Side-chain swaps in a minibinder against TusC

An exposed valine at the end of a helix marks this site on TusC, a subunit of a bacterial sulfurtransferase complex. Beside it runs a nonpolar strip with charged residues at either end. All structures and outcomes here come from computational prediction, and none is measured in an assay.

Target sequence: MRNILVLQRHSPFSSSNGREALDMALALAAVEYSVSILFCADAVFQLLPIVEHADFKLKIYPRSFKLFNLYDIEQVYVCQQSLSERGISLSQLSISVTALNKDEIQHVLSSQHQIISS

Starting binder, 83 residues: SEENYLSVEELREKLDFLRRKFNRKIAAASPGEVPALIAEFIRLAYRLLKLFKAMLPPERHEAFEREGMALFEAAVAKFLAEN

Folding the sequences together gives this model.
Amino acid sequence: MRNILVLQRHSPFSSSNGREALDMALALAAVEYSVSILFCADAVFQLLPIVEHADFKLKIYPRSFKLFNLYDIEQVYVCQQSLSERGISLSQLSISVTALNKDEIQHVLSSQHQIISS
Amino acid sequence: SEENYLSVEELREKLDFLRRKFNRKIAAASPGEVPALIAEFIRLAYRLLKLFKAMLPPERHEAFEREGMALFEAAVAKFLAEN
Repeated sequence: MRNILVLQRHSPFSSSNGREALDMALALAAVEYSVSILFCADAVFQLLPIVEHADFKLKIYPRSFKLFNLYDIEQVYVCQQSLSERGISLSQLSISVTALNKDEIQHVLSSQHQIISS
Repeated sequence: SEENYLSVEELREKLDFLRRKFNRKIAAASPGEVPALIAEFIRLAYRLLKLFKAMLPPERHEAFEREGMALFEAAVAKFLAEN
């Protein structure tokens, strides 16, 4: 069984990369890879709750994240430093994630057979 | 190299797995659900092809594309013939 991590670095506001990263994780899980996802840098904004705004409706992938449970994706991580630098607390996030410090991120990344960056 | 070879063989195995998985889903589905399941299989199969290519260094992409696309096309053709 291969361990594959999907690394997400992009803001939900700059592209659809967050949706593509989720689609990648779901496809890999569908064929029984051991999938984890790490949100770092501006990607941490993807984890905030839906904010409805008249101009751009910040629907930060809430329906897609429910699919994590259907595909048994339980290893969802967020970079603690990225949250701190952006003034985001773990309690503000819309889904249950594990915050990792620098050493924990290094360990998680080093244990992967493959890392896919979007 | 050995990494490129493993990716092609593993892709074959995963496409076969996905095809069998979706054949079971179709067998349990109502007739109205079948077109959506076929479309989902094709979408996921193509996504797997793209993911396996992305795991390789760029200098191996051309060789992988030839073999991987043939595997993808064969898996889709076989799936459509079965459904």

The binder's first helix surrounds that valine, target Val31, with Lys14, Phe17 and Leu18. Its second helix lies across target Met24, Ala27 and Leu28 and reaches the strand residues Ile4 and Ile116. Each design is compared with the working design, meaning the best so far.

The first swap is R43H, in the binder's second helix, where Arg43 only grazes target Asp23. Predicted affinity is about unchanged, and Arg43 stays. The histidine finds no steady partner, and the arginine probably contributes too little in this setting to be missed.

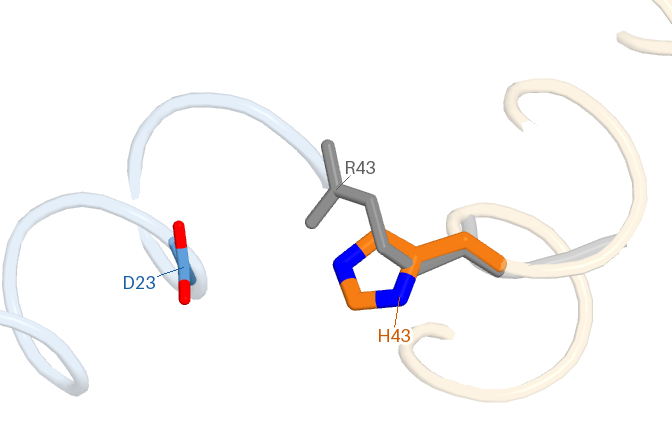
R43H beside target Asp23, with the old side chain in gray, the new one in orange and target residues in blue. Throughout, dashed lines are the polar contacts of just the one model drawn; the text goes by what most predictions agree on, which may be fewer bonds.

One turn along, R47F replaces a binder arginine that rests against target Met24 and Ala27. The swap is computed to be unfavorable and is dropped. The ring lies against target Glu20, Asp23 and Met24 and no longer reaches Ala27, but these contacts alone do not explain the decline.

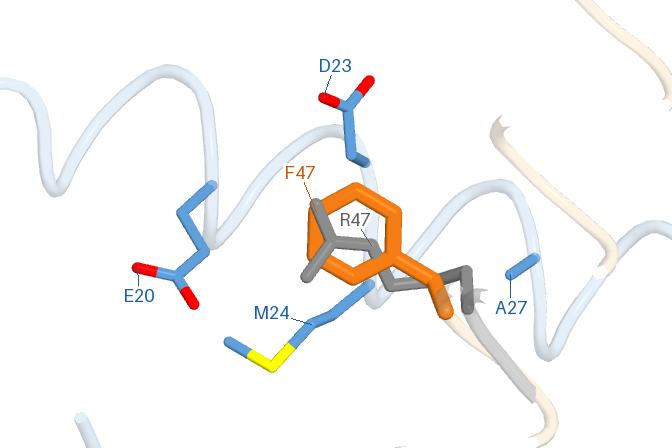
R47F with target Glu20, Asp23, Met24 and Ala27.

L6K alters the loop before the binder's first helix, where Leu6 lightly touches target Arg2. This design is predicted to bind more weakly, so leucine remains. Lys6 holds no lasting contact, and binder Glu10 loses its packing against target Arg2 and Tyr33. A new positive charge may repel Arg2 or draw the glutamate away.

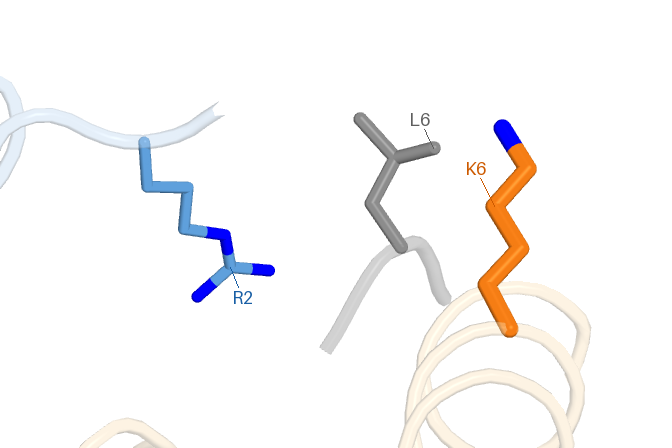
L6K near target Arg2.

K14A shortens a first-helix lysine that hydrogen bonds to the backbone of target Val31 and lies along Val31 and Tyr33. Predicted affinity falls sharply, and Lys14 is kept. The binder can no longer be placed on the target with confidence. Lysine offers both an amino group for the backbone and a hydrocarbon stem for packing, and losing them together probably removes an anchor.

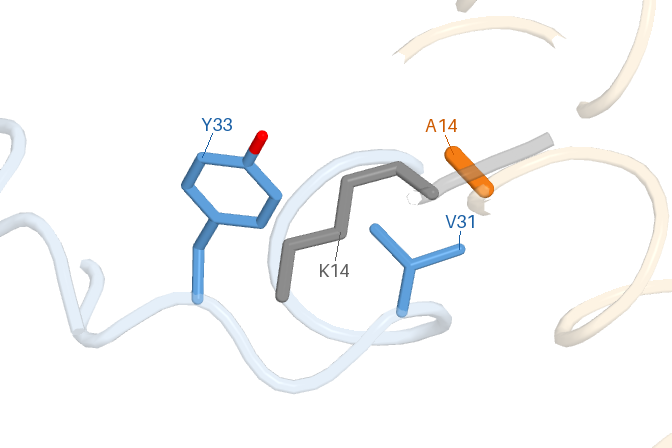
K14A with target Val31 and Tyr33.

A turn further on, L18Y puts an aromatic ring in place of a binder leucine that presses against target Val31. The swap is predicted to be severely damaging and is discarded. No reliable arrangement of the complex emerges. A plausible reason is that tyrosine is too long and rigid for the space beside the end of the target helix.

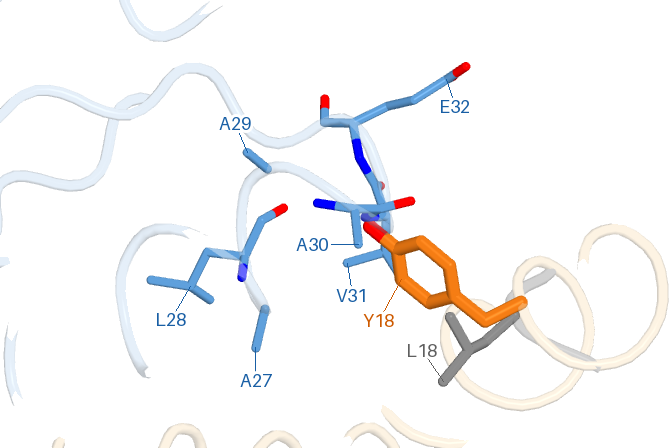
L18Y laid onto the earlier design's pose, with target residues Ala27 through Glu32.

F52R introduces a charge into the binder's second helix, where Phe52 leans on target Tyr33. This design is predicted to bind far more weakly, leaving the working design as it is. Its position on the target is uncertain, so new contacts cannot be read. Arginine probably suits this nonpolar spot poorly, since a charge is costly to shield from water.

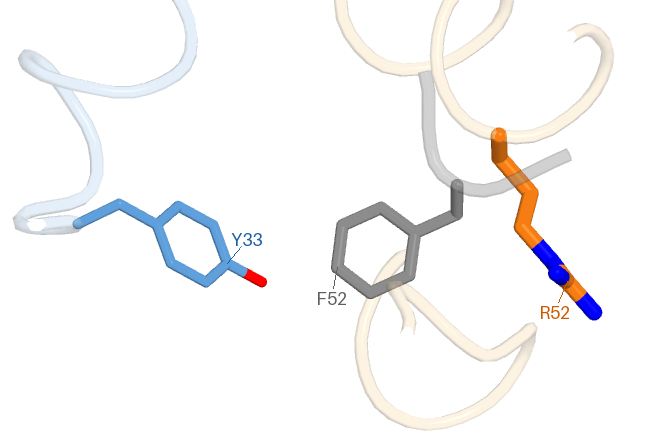
F52R beside target Tyr33.

F52V replaces the same ring, and its contact with target Tyr33, with a small nonpolar side chain. It is computed to be strongly unfavorable, and Phe52 stays. Again the complex has no dependable geometry. Taken with the arginine variant, this suggests that the position needs the size and flat shape of the ring as well as its nonpolar character.

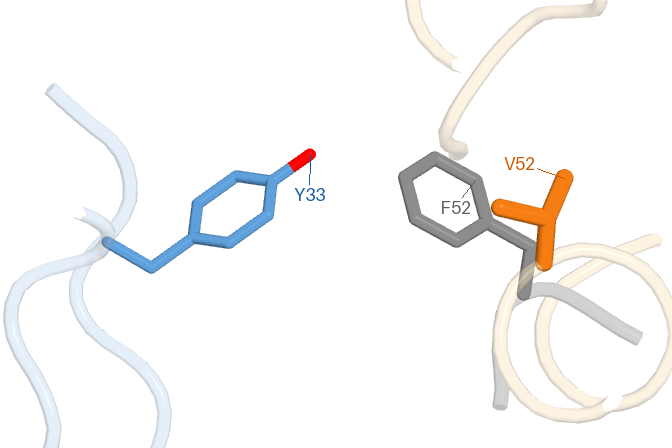
F52V beside target Tyr33.

L51A trims a second-helix leucine that contacts target Met24, Leu28 and Ile116. Predicted affinity rises greatly, and this becomes the working design. Ala51 still touches Met24 and Leu28. Elsewhere, binder Leu48 gains target Leu28, binder Glu40 hydrogen bonds to target Tyr71, and binder Arg47 shifts from target Ala27 to Asp23, while binder Glu10 loses its packing with target Tyr33. The leucine probably props the helices apart, and a methyl group lets them settle together along their length.

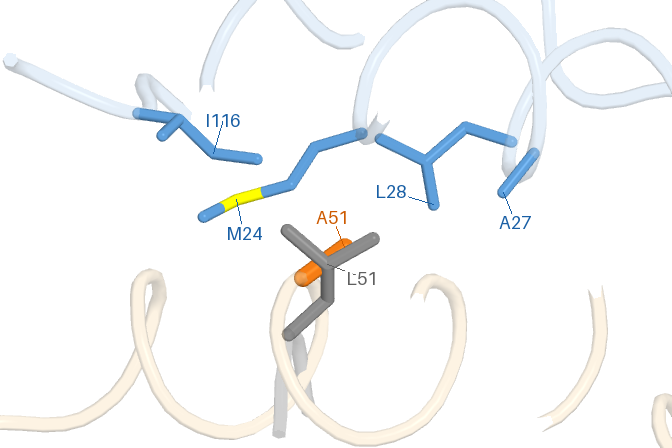
L51A with target Met24, Ala27, Leu28 and Ile116.

With Ala51 in place, R47V removes a binder arginine that now lies against target Asp23 and forms a salt bridge with it. The swap is predicted to be tolerated, without gain, and is not carried forward. Valine touches target Asp23, Met24 and Ala27, so added nonpolar contact may offset the lost charge pair.

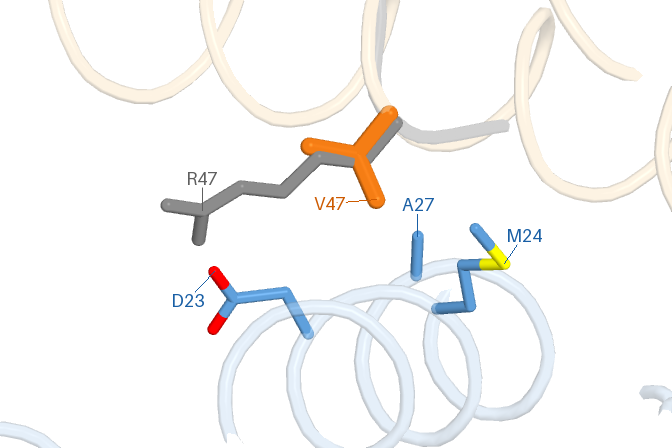
R47V with target Asp23, Met24 and Ala27.

R47F is next made on the Ala51 design, giving up the same salt bridge to target Asp23. It is predicted to bind more tightly and becomes the working design. Phe47 covers target Glu20, Asp23 and Met24. Around it, binder Arg43 and Lys50 form salt bridges with target Asp23 and Glu20, respectively, and binder Leu44 reaches target Leu26. The ring has the same partners as when it was unfavorable alongside Leu51, so its value likely depends on how the helix sits. With alanine one turn away, the ring can apparently pack while its neighbors pair with the acids.

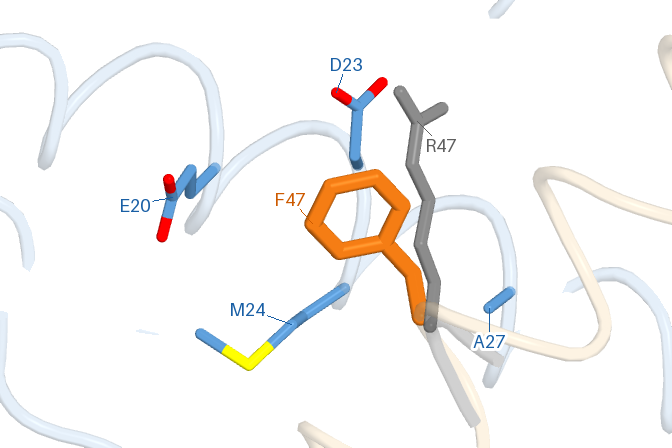
R47F among target Glu20, Asp23, Met24 and Ala27.

F22W enlarges a ring in the binder's first helix that scarcely reaches target Tyr71. Predicted affinity holds level, and Phe22 is retained. Tryptophan does settle against Tyr71, but this contact at the rim of the site seems to add little.

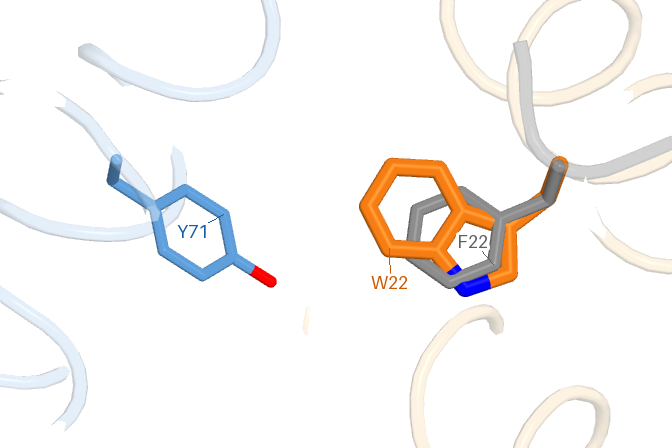
F22W near target Tyr71.

F47H puts a smaller, more polar ring where binder Phe47 meets target Glu20, Asp23 and Met24. The swap is computed to be neutral, so the working design keeps phenylalanine. Histidine retains Asp23 and Met24, which suggests that a flat ring over those residues is enough and that reaching Glu20 is optional.

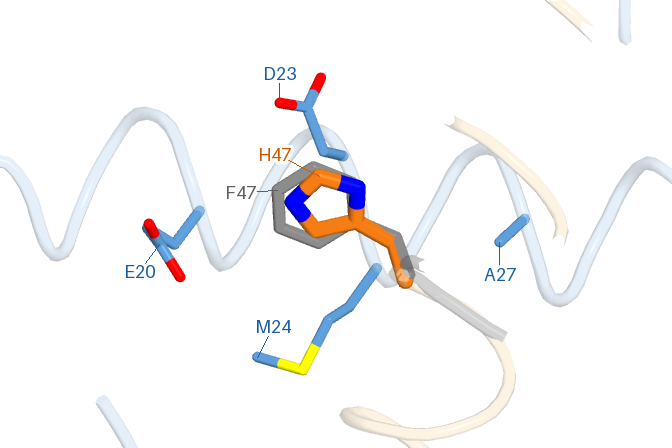
F47H with target Glu20, Asp23, Met24 and Ala27.

E40F replaces the second-helix glutamate that hydrogen bonds to target Tyr71. The design is predicted to bind about as well and is not adopted. Phe40 nestles against target Leu67 and Tyr71, but binder Leu44 loses Tyr71 and the salt bridge from binder Lys50 to target Glu20 disappears. The gains and losses may cancel.

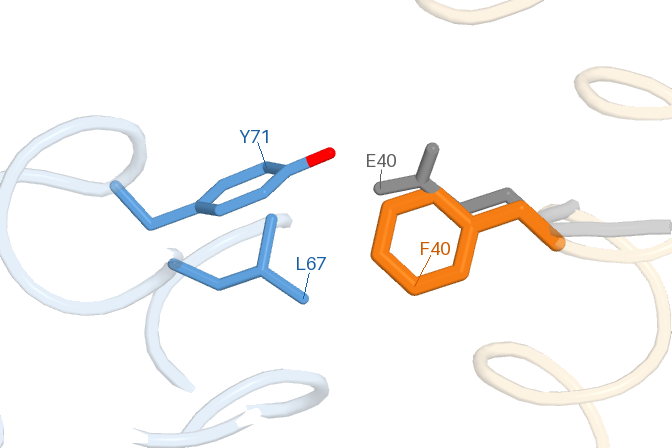
E40F with target Leu67 and Tyr71.

N4G removes a side chain from the binder's opening loop, where Asn4 makes backbone hydrogen bonds with target Arg2 and Gln114. Predicted affinity hardly moves, and Asn4 stays. Glycine only brushes those residues. Hydrogen bonds near a mobile chain end are probably worth little, because water readily replaces them.

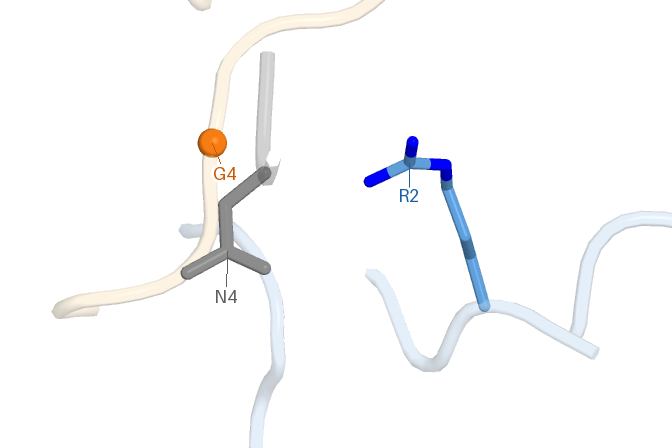
N4G near target Arg2.

M55N places a short polar side chain where binder Met55, in the second helix, spans target Ile4, Gln114 and Ile116. The swap is predicted to be tolerated but is not taken up. Asn55 keeps only Ile116, which binder Ala54 no longer touches. Meanwhile binder Leu6 picks up Ile4 and Gln114, and binder Glu10 regains its packing with target Tyr33, which may make up the difference.

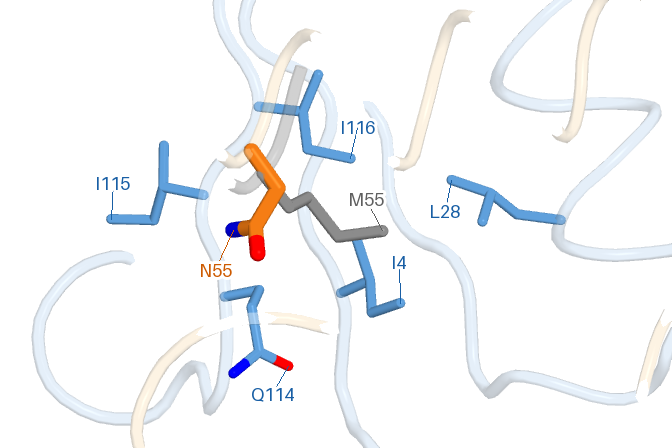
M55N with target Ile4, Leu28, Gln114 and Ile116.

E40G strips away the binder side chain that hydrogen bonds to target Tyr71. Computed affinity is much the same, and Glu40 remains. Glycine has no stable contact with the target. Since glutamate, phenylalanine and glycine fare alike, this hydrogen bond is unlikely to be the main source of the gain from L51A.

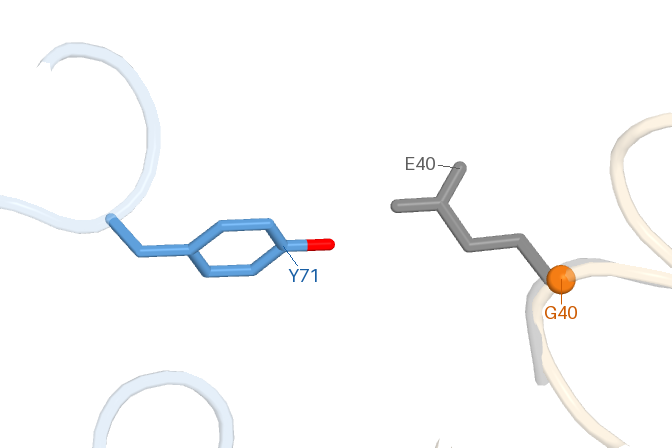
E40G near target Tyr71.

F17M exchanges a first-helix ring, set against target Val31 and Glu32, for a flexible nonpolar chain. The effect is computed to be neutral, and Phe17 is kept. Methionine holds both contacts, while binder Lys21 gains packing and a salt bridge with Glu32. Either nonpolar side chain seems able to cover this side of the valine.

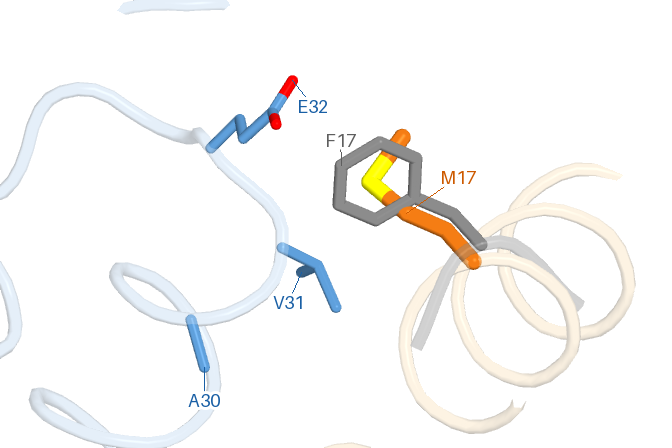
F17M with target Ala30, Val31 and Glu32.

A51Y puts a large ring where binder Ala51 touches target Met24 and Leu28. Predicted affinity falls, so alanine stays. Tyrosine keeps both partners, extends to target Ile4, Gln114 and Ile116, and hydrogen bonds to Gln114. However, binder Leu48, Lys50 and Phe52 lose their packing with target Leu28, Met24 and Tyr33, respectively. As with leucine, bulk here appears to win local contacts at the expense of the surrounding helix.

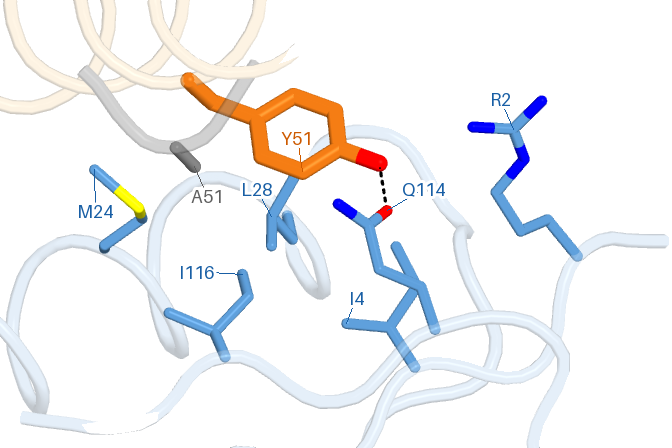
A51Y with target Ile4, Met24, Leu28, Gln114 and Ile116.

The best design overall is R47F/L51A, which has a confidently modelled interface and is predicted to bind far more tightly than the start.

Final sequence: SEENYLSVEELREKLDFLRRKFNRKIAAASPGEVPALIAEFIRLAYFLLKAFKAMLPPERHEAFEREGMALFEAAVAKFLAEN

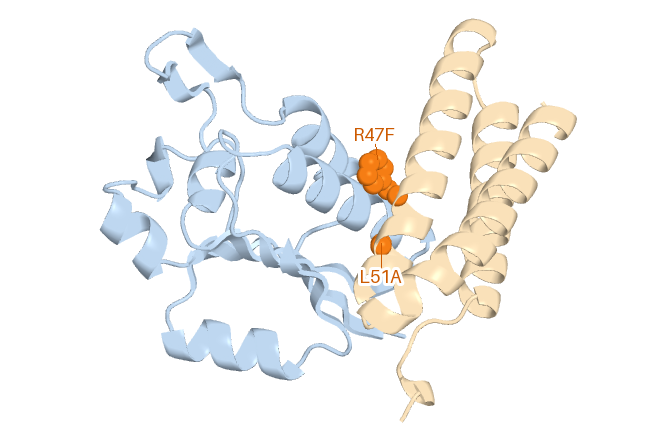
The whole final complex, with the target in pale blue, the binder in pale orange and the changed side chains, Phe47 and Ala51, as orange spheres.

The predictions favor a binder that holds target Val31 and Tyr33 closely. Binder Lys14 supplies a hydrogen bond to the target backbone and a long stem for packing, Leu18 a medium aliphatic side chain, and Phe52 an aromatic ring. Every swap tried at these positions carries a large predicted penalty. Along target Met24, Ala27 and Leu28, the predictions favor a closely seated helix, with a small residue at binder position 51 and nonpolar contacts from Leu44 and Leu48, neither of which is varied here. Once position 51 is alanine, a ring is preferred at 47, where phenylalanine and histidine fare alike. In the final model, basic binder residues on either side of that ring pair with target Glu20 and Asp23.

Binder positions 4, 17, 22, 40 and 55 accept the swaps tried, as does 43 in the starting design. The changes to avoid, by these predictions, are bulk at 51, a large ring at 18, shortening Lys14 to alanine, a small or charged residue at 52, and a positive charge at 6 beside target Arg2. On this surface, they favor side chains that let their neighbors sit well over those that simply touch more of the target.